# Tuning an antibody Fv against a Bacillales adhesin

The target is an adhesin from Bacillales: MQITGQAKQQLEELFKQNHASGVRVAFAGMGCCSPKIGLSLDEPEEDDVIDVVNGIRVAIENRVVPQTVQVTLDYQTTPTESGFVLRGSSSCC

The starting Fv, with heavy (HC) and light (LC) chains each numbered sequentially: VH: QVQLVQSGAEVKKPGASVKVSCKAFGYTFTVYGMHWVRQAPGQGLEWVGWIRPFNGDTNYAQKFQGRVTMTRDTSISTAYMELSRLRSDDTAVYYCARGSFSGLRLDIWGQGTMVTVSS VL: DIQMTQSPSSVSASVGDRVTIACRASESVEKYLNWYQQRPGKAPQLLIYAASKLESGVPSRFSGSGSGTDFTLTINSLQPEDFATYYCQQRYGELATFGGGTKLEIK

Computed backbone of the complex, before any changes:
Amino acid sequence: MQITGQAKQQLEELFKQNHASGVRVAFAGMGCCSPKIGLSLDEPEEDDVIDVVNGIRVAIENRVVPQTVQVTLDYQTTPTESGFVLRGSSSCC
Amino acid sequence: QVQLVQSGAEVKKPGASVKVSCKAFGYTFTVYGMHWVRQAPGQGLEWVGWIRPFNGDTNYAQKFQGRVTMTRDTSISTAYMELSRLRSDDTAVYYCARGSFSGLRLDIWGQGTMVTVSS
Amino acid sequence: DIQMTQSPSSVSASVGDRVTIACRASESVEKYLNWYQQRPGKAPQLLIYAASKLESGVPSRFSGSGSGTDFTLTINSLQPEDFATYYCQQRYGELATFGGGTKLEIK
Repeated sequence: MQITGQAKQQLEELFKQNHASGVRVAFAGMGCCSPKIGLSLDEPEEDDVIDVVNGIRVAIENRVVPQTVQVTLDYQTTPTESGFVLRGSSSCC
Repeated sequence: QVQLVQSGAEVKKPGASVKVSCKAFGYTFTVYGMHWVRQAPGQGLEWVGWIRPFNGDTNYAQKFQGRVTMTRDTSISTAYMELSRLRSDDTAVYYCARGSFSGLRLDIWGQGTMVTVSS
Repeated sequence: DIQMTQSPSSVSASVGDRVTIACRASESVEKYLNWYQQRPGKAPQLLIYAASKLESGVPSRFSGSGSGTDFTLTINSLQPEDFATYYCQQRYGELATFGGGTKLEIK
């Protein structure tokens, strides 16, 4: 899993606003062929895989570790909207 | 404080549409999913669908496909649910609820919006 | 769709009693099951998530257990504020579905 510099900057602002110290990547329901993943500011759970990516603590729910291998957390800014995006996992739907 | 504030009660005739708003306060709107859940008088909770505010992706319960549209305006931290071709059995309280991280749990709920459909 | 069946549909109990409410899924939802409390005229409130984890600020007399298809919510030593309707919800499938609810009434 990778985190871009843009995402890191936005995460650091979120941590300040929410008194958080990292992100958690977790199961977000079943997709058509694989588990979906999503992002939160929740504290790590007991069985999480803990990593530090670009200086950000990342807790990964064990259930979804395979889905995170080639994923990049980015922050997308368009003329009309901005937000976090997870890029790079395969999608069969 | 984390809070969801919904638009006021609506009275509609069959065949009309209704659009309910849900404004988020006290958290970063684009990080969390937004769900819509309804409850007919004296009945249980029924999931309508959800939207990811940062990109507008939606997923609707089968029975609402083709009649519901969920949108958001990230500049004012507001989610919307529009239900068209209303019928009397759409009479319900409509709740928005924050999906605490990817919708695994609905941890913050709006106060509800009563939508009454009567001829 | 994953169907959620709650039992009983209603239960009468007294302050101080222990009550157990059951929820059954039509197929495995692993541990991705939540419990909500709804007091009359109020929005639902989250009690339990991931089958057994207590949401912050929820009294410890509430507990959840189970995995796969069979789940229980237990309330130890009922208090007057616990008389409400309780819903389970699965968050495993693409669609989030609720159980039909269990109304807990004062005896």

All structures and binding effects here come from computation rather than measurement.

## The CDR3 loops and their CDR1 neighbours

Q: What do HC S100R and LC Y32F do to the starting design?

A: Predicted binding is greatly reduced. LC Tyr32 rests against target Phe27, Glu61 and Arg63 and hydrogen-bonds to Glu61, while HC Ser100 grazes target Asp42. Losing the tyrosine hydroxyl or adding arginine's bulk could be costly, but the mutant has no reliable pose to examine.

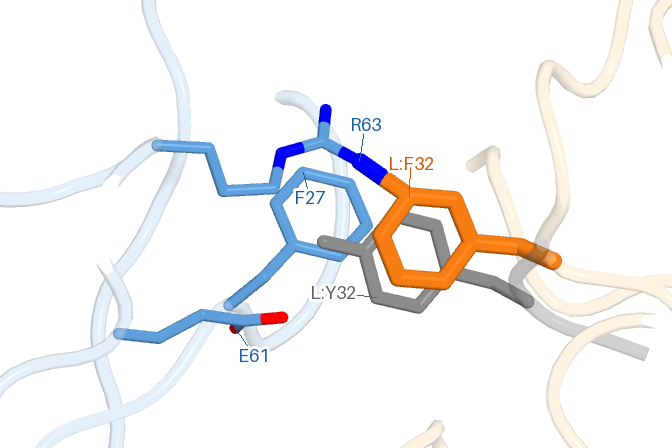
LC Y32F (old side chain gray, new orange) is shown with target Phe27, Glu61 and Arg63 (blue). Here and below, any dashes link polar atoms that lie close in one sampled model; the text goes by what most predictions agree on, which may be fewer bonds.

Q: What about HC Y32L with HC R105K?

A: The pair falls far behind in the prediction. HC Arg105 forms a salt bridge with target Asp42, and HC Tyr32 skims target Leu41. Lysine keeps the charge but may lack arginine's reach, though the new contacts are uncertain.

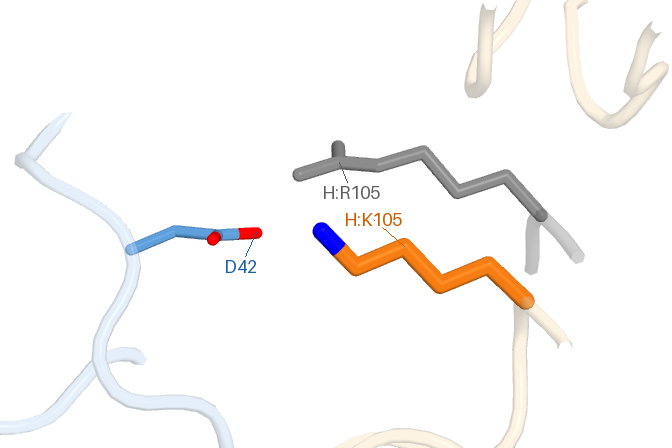
HC R105K is shown with target Asp42.

Q: How do HC R105M and LC Y92S fare?

A: They are predicted to impair binding severely, and no dependable complex emerges. Methionine cannot form the salt bridge to target Asp42, and serine lacks the ring that LC Tyr92 lays against target Phe27 and Met30. Either loss could be responsible.

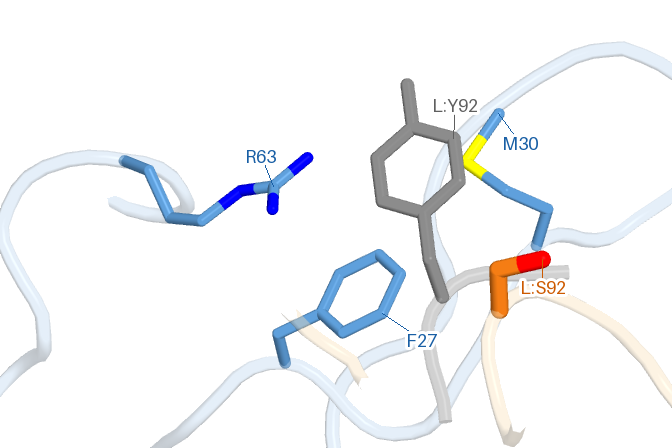
LC Y92S is shown with target Phe27, Met30 and Arg63.

Q: What happens with HC L104I and LC R91A?

A: Predicted binding is essentially unchanged, so the start remains the working design. HC Leu104 touches target Phe27, whereas isoleucine finds no lasting contact. LC Ala91, like the arginine, only brushes target Phe27 and Gly29. Neither original side chain seems essential in this pairing.

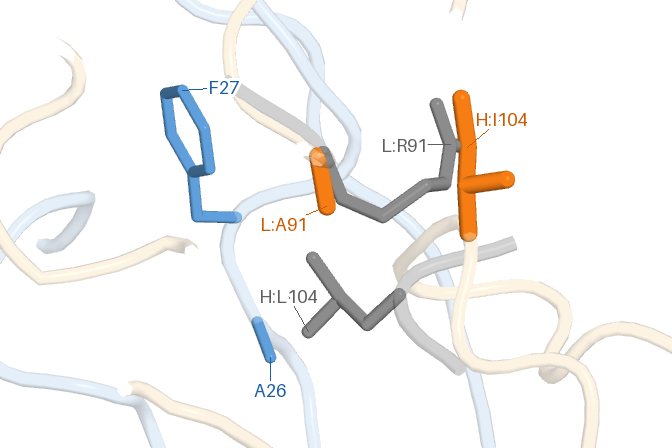
HC L104I and LC R91A are shown with target Ala26 and Phe27.

Q: And HC T28L with HC Y32F?

A: This mutant badly underperforms in silico. Originally, HC Thr28 sits against target Leu14 and HC Tyr32 just reaches target Leu41. Both mutations remove a hydroxyl, suggesting that polarity matters here, but there is no trustworthy pose to confirm it.

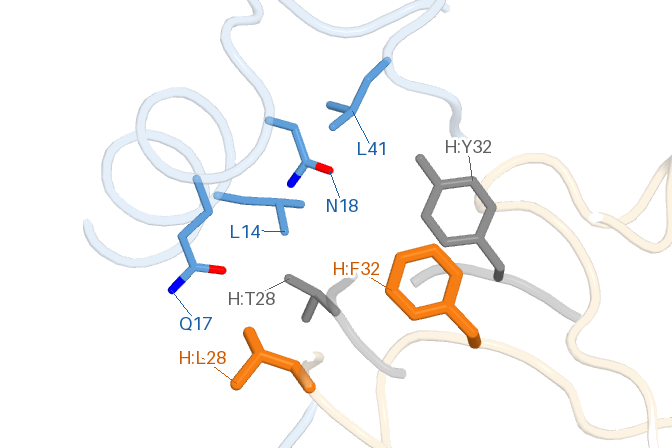
HC T28L and Y32F are shown with target Leu14, Gln17, Asn18 and Leu41.

Q: What is the effect of HC F101N with LC Y32F?

A: Predicted binding drops sharply, leaving the complex poorly defined. Polar asparagine may be a weak substitute for the HC Phe101 ring against target Gly38 and Leu39. LC Tyr32 also loses its hydroxyl near target Glu61, so the two effects cannot be separated.

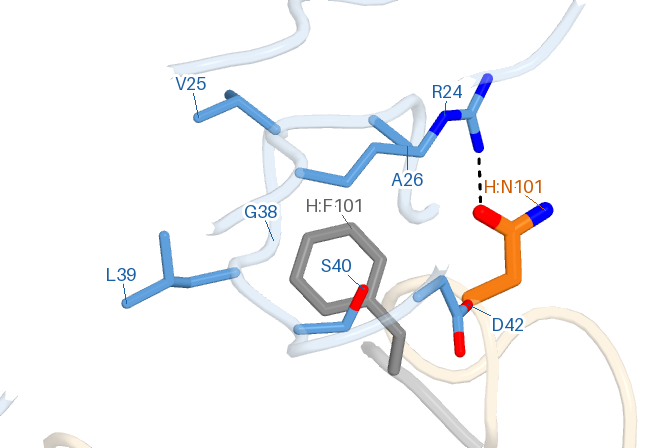
HC F101N is shown with target residues including Gly38 and Leu39.

Q: How about HC F101P with HC S102L?

A: They come out far behind in the prediction. HC Phe101 contacts target Gly38 and Leu39, and HC Ser102 contacts target Ala28. Proline may distort the loop or leucine may crowd it, but without a credible pose both remain guesses.

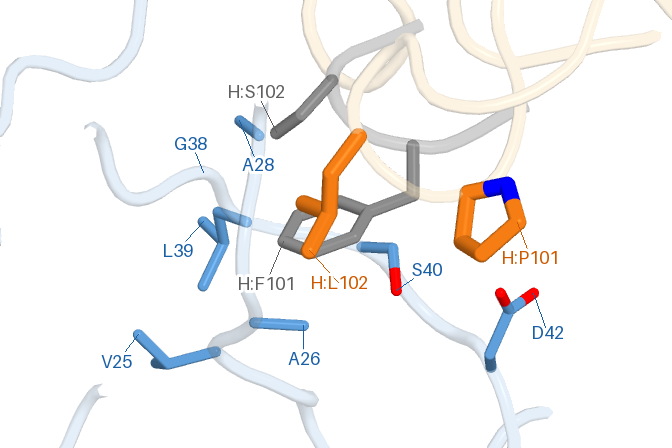
HC F101P and S102L are shown with target residues including Ala28, Gly38 and Leu39.

## CDR-H2 and the surrounding contacts

Q: What do HC F54I and LC K53D change?

A: Predicted binding is reduced, and the new contacts are unclear. Isoleucine removes the ring lying along target Gly83, Phe84 and Val85. Aspartate replaces the lysine paired with target Glu45, plausibly turning attraction into repulsion.

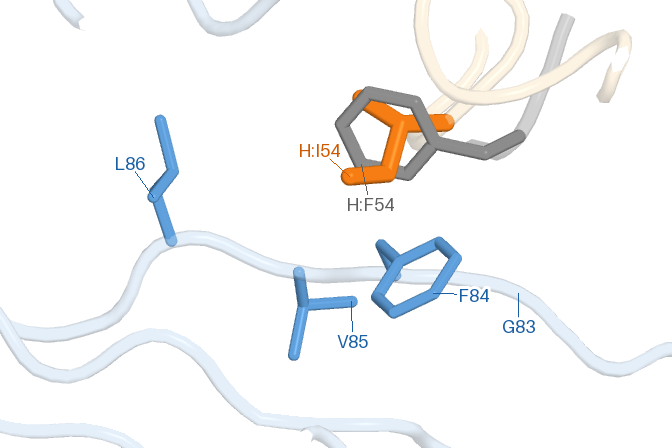
HC F54I is shown with target Gly83, Phe84, Val85 and Leu86.

Q: What if LC Y32F is paired with LC R91K?

A: The combination is predicted to diminish binding greatly and cannot be placed reliably. LC Arg91 has only glancing contact with target Phe27 and Gly29. Suspicion therefore falls on the hydrogen bond from LC Tyr32 to target Glu61, although no mutant isolates it.

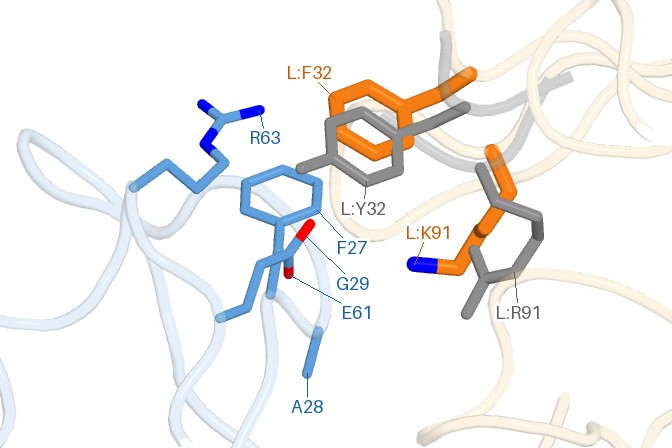
LC Y32F and R91K are shown with target residues including Phe27, Gly29 and Glu61.

Q: How does HC F101L with LC Y49N compare?

A: Predicted binding is improved, and this becomes the working design. HC Leu101 keeps the contacts with target Gly38 and Leu39, so a ring seems unnecessary there. Framework residue LC Asn49 grazes target Glu45 as tyrosine does, and HC Phe54 now also reaches target Ser82. These small differences do not clearly explain the gain.

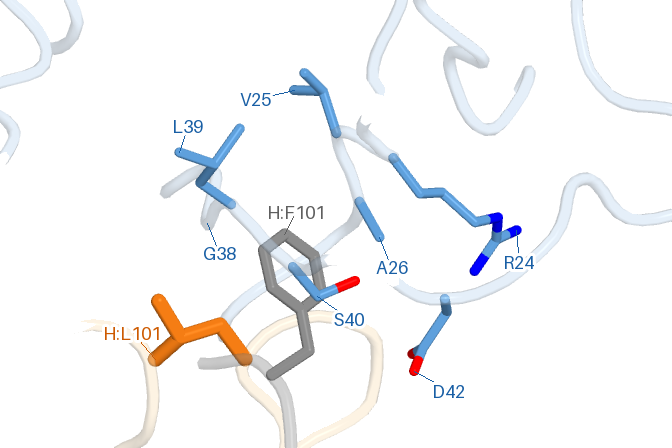
HC F101L is shown with target residues including Gly38 and Leu39.

Q: What comes of HC F54Y with LC R91S?

A: The mutant trails the working design by a wide predicted margin. HC Phe54 lies along target Ser82 to Val85, where an extra hydroxyl might fit poorly, while LC Arg91 hardly meets the target. An uncertain pose leaves the cause open.

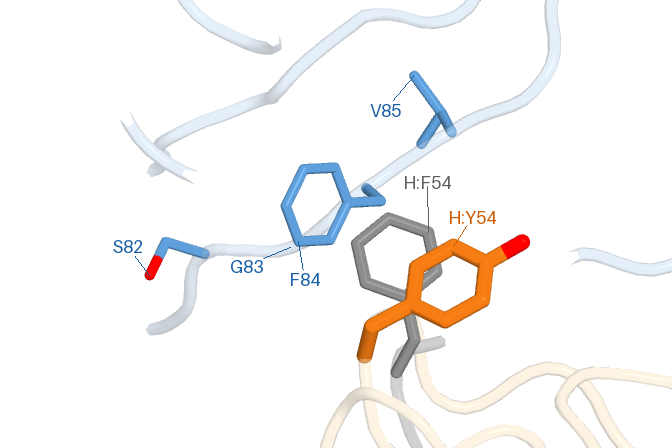
HC F54Y is shown with target Ser82 to Val85.

Q: And HC L101Y with LC K31R?

A: Predicted binding stays about level, and neither is kept. HC Tyr101 trades target Gly38 and Leu39 for contacts with Arg24 and Ala26 and hydrogen bonds to Arg24 and Glu45. LC Arg31 preserves a salt bridge to target Glu61. Losses elsewhere, including the hydrogen bond from HC Ser100 to target Asp42, may offset the gains.

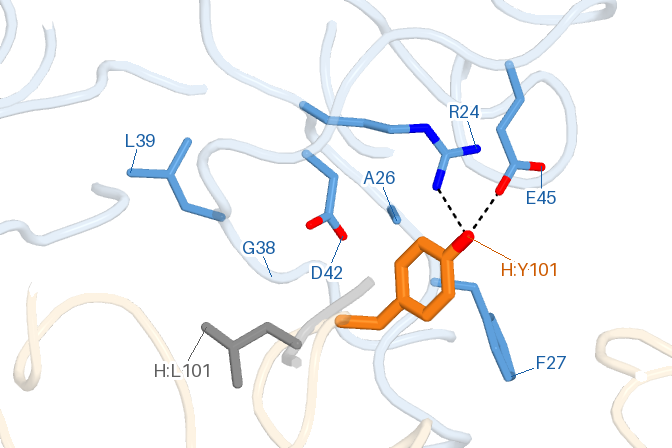
HC L101Y is shown with target residues including Arg24, Ala26 and Glu45.

Q: What happens when HC V31N accompanies HC F54Y?

A: The pair is predicted to impair binding. HC Asn31 retains target Phe84 but loses Leu14, as does HC Thr28, and HC Tyr54 loses target Phe84. New hydrogen bonds to target Glu81 and Leu39 apparently fail to make up for the lost hydrophobic contact.

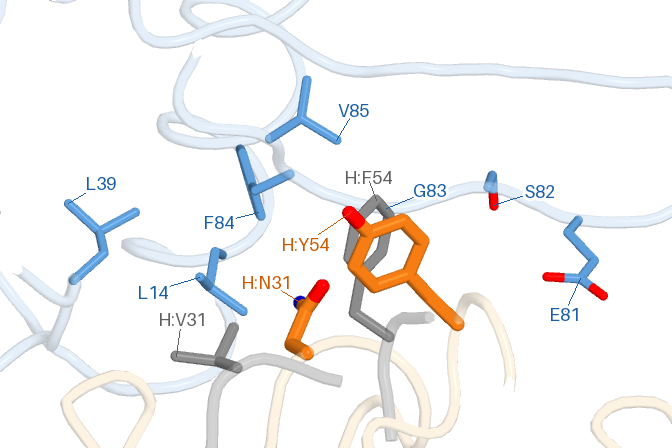
HC V31N and F54Y are shown with target residues including Leu14 and Phe84.

Q: What about HC F54Y with LC R91L?

A: Predicted binding is much reduced, with no well-defined complex. The added hydroxyl near target Ser82 to Val85 is again a suspect. LC Arg91 only skims target Phe27 to Gly29, so its contacts explain little.

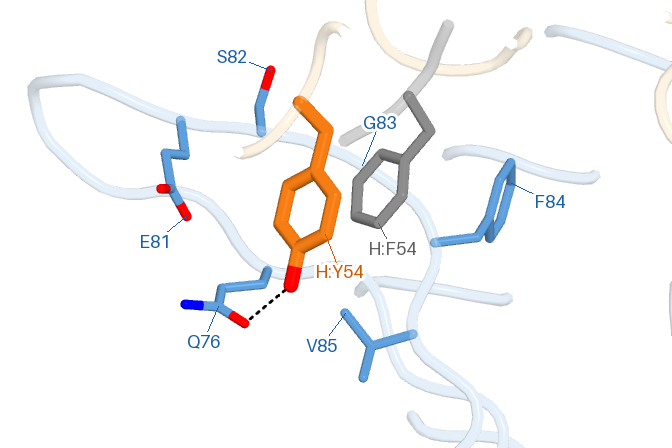
HC F54Y is shown with target residues including Ser82 to Val85.

Q: How do LC Y32L and LC R91H perform?

A: They underperform heavily in silico. Leucine cannot hydrogen-bond to target Glu61 and offers no flat ring to target Phe27 and Arg63. That looks costlier than changing the lightly engaged LC Arg91, but the mutant's placement is too doubtful to tell.

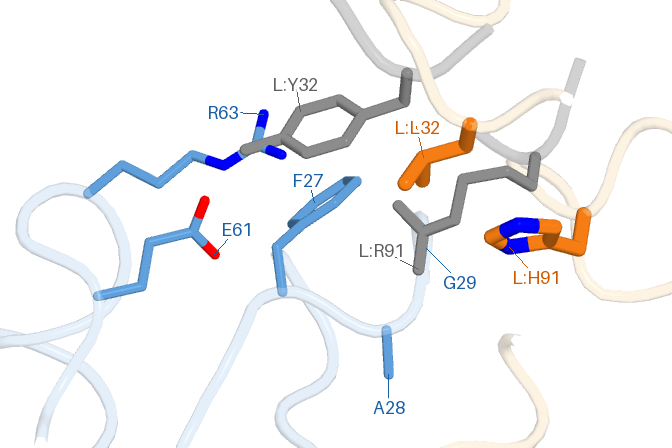
LC Y32L and R91H are shown with target residues including Phe27, Glu61 and Arg63.

Q: What do HC F54G and HC S102D do?

A: They are predicted to boost binding, and both join the working design. The pose shifts: HC Gly54 gives up the ring's packing and forms a backbone-to-backbone hydrogen bond with target Ser82. HC Asp102, replacing a barely engaged serine, bonds likewise to target Leu39 and touches Gly38 and Ser40, despite the like charge of nearby target Asp42.

HC Leu101 gains target Leu41, while HC Arg72 loses its salt bridge to target Glu81. Removing the ring may let the backbones approach, though neither mutation can take sole credit.

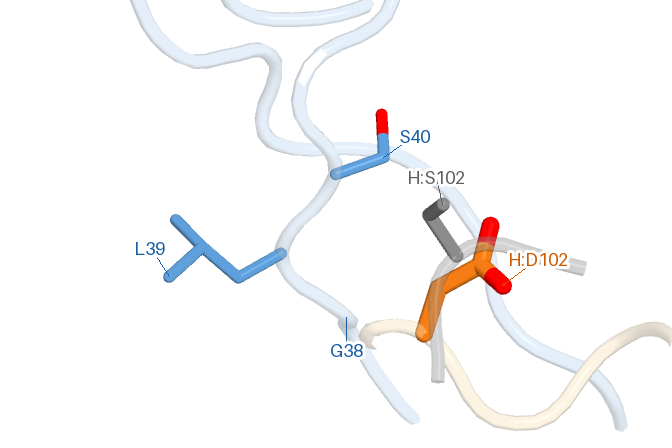
HC S102D is shown with target Gly38, Leu39 and Ser40, with the old binder overlaid on the new pose.

## The light-chain loops and CDR-H1

Q: What is the effect of LC K53R with LC E94T?

A: The mutant comes out behind in the prediction. LC Arg53 keeps the salt bridge to target Glu45 and adds one to Asp42, but sits near positive target Arg24. LC Thr94 retains target Gly31 and loses Cys32. Repulsion or lost packing may outweigh the new bridge.

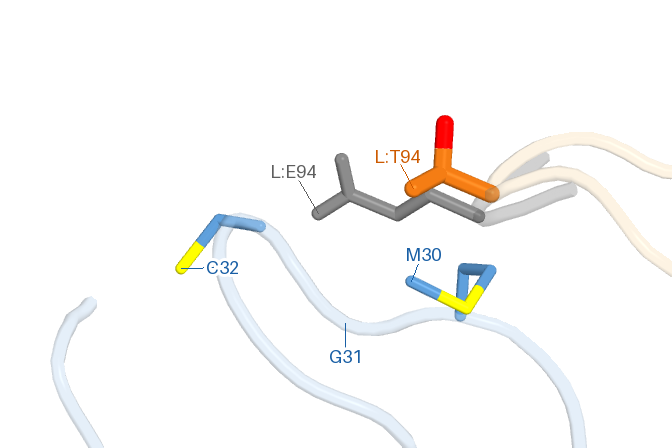
LC E94T is shown with target Met30, Gly31 and Cys32.

Q: How do HC V31Y and LC R91S fare?

A: They outperform the working design in silico and are kept. HC Tyr31 preserves valine's contacts with target Leu14 and Phe84, extends to Gln10 and Tyr75, and hydrogen-bonds to Gln10. Neighbouring HC Thr28, Thr30 and Tyr32 gain hydrogen bonds to target Gln17, Tyr75 and Asn18, respectively. LC Ser91, like arginine, merely brushes target Gly29, so tyrosine is the likelier contributor, though it is untested alone.

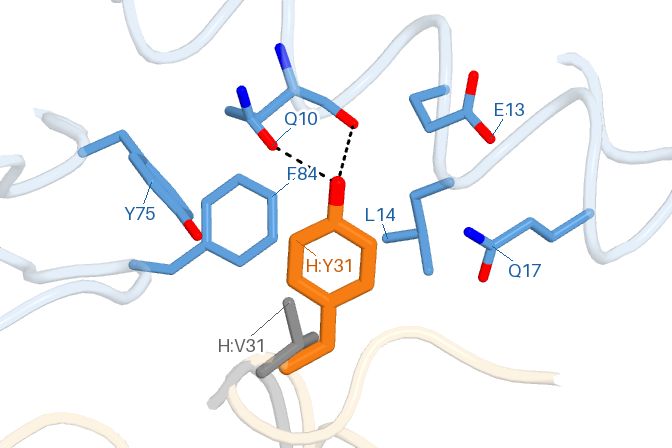
HC V31Y is shown with target residues including Gln10, Leu14, Tyr75 and Phe84.

## The whole interface

The best design, predicted to bind far better than the start, carries HC V31Y, F54G, F101L and S102D with LC Y49N and R91S: VH: QVQLVQSGAEVKKPGASVKVSCKAFGYTFTYYGMHWVRQAPGQGLEWVGWIRPGNGDTNYAQKFQGRVTMTRDTSISTAYMELSRLRSDDTAVYYCARGSLDGLRLDIWGQGTMVTVSS VL: DIQMTQSPSSVSASVGDRVTIACRASESVEKYLNWYQQRPGKAPQLLINAASKLESGVPSRFSGSGSGTDFTLTINSLQPEDFATYYCQQSYGELATFGGGTKLEIK

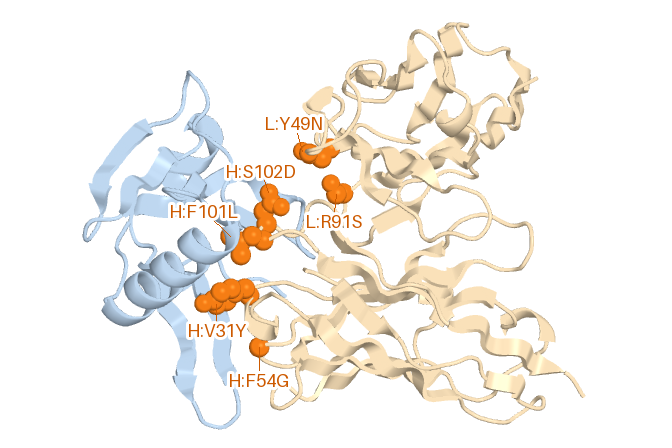
The final complex is shown with the target pale blue, the binder pale orange and the changed side chains as orange spheres.

The predictions favor tyrosine at HC 31, covering target Leu14 and Phe84, with hydroxyl-bearing neighbours to hydrogen-bond around it. They favor leucine at HC 101 against target Leu39, and glycine at HC 54 together with aspartate at HC 102, whose backbones pair with target Ser82 and Leu39.

They also favor keeping LC Tyr32 and Tyr92 against target Phe27, and LC Glu94 along target Met30 to Cys32. Complementary charges complete the interface: HC Arg105 with target Asp42, LC Lys53 with target Glu45, and LC Glu30 with target Arg63.

Because every mutant carries paired changes, the warnings are tentative. The predictions disfavor replacing HC Tyr32, HC Arg105, LC Tyr32 or LC Tyr92, as well as asparagine or proline at HC 101, tyrosine or isoleucine at HC 54, and aspartate or arginine at LC 53.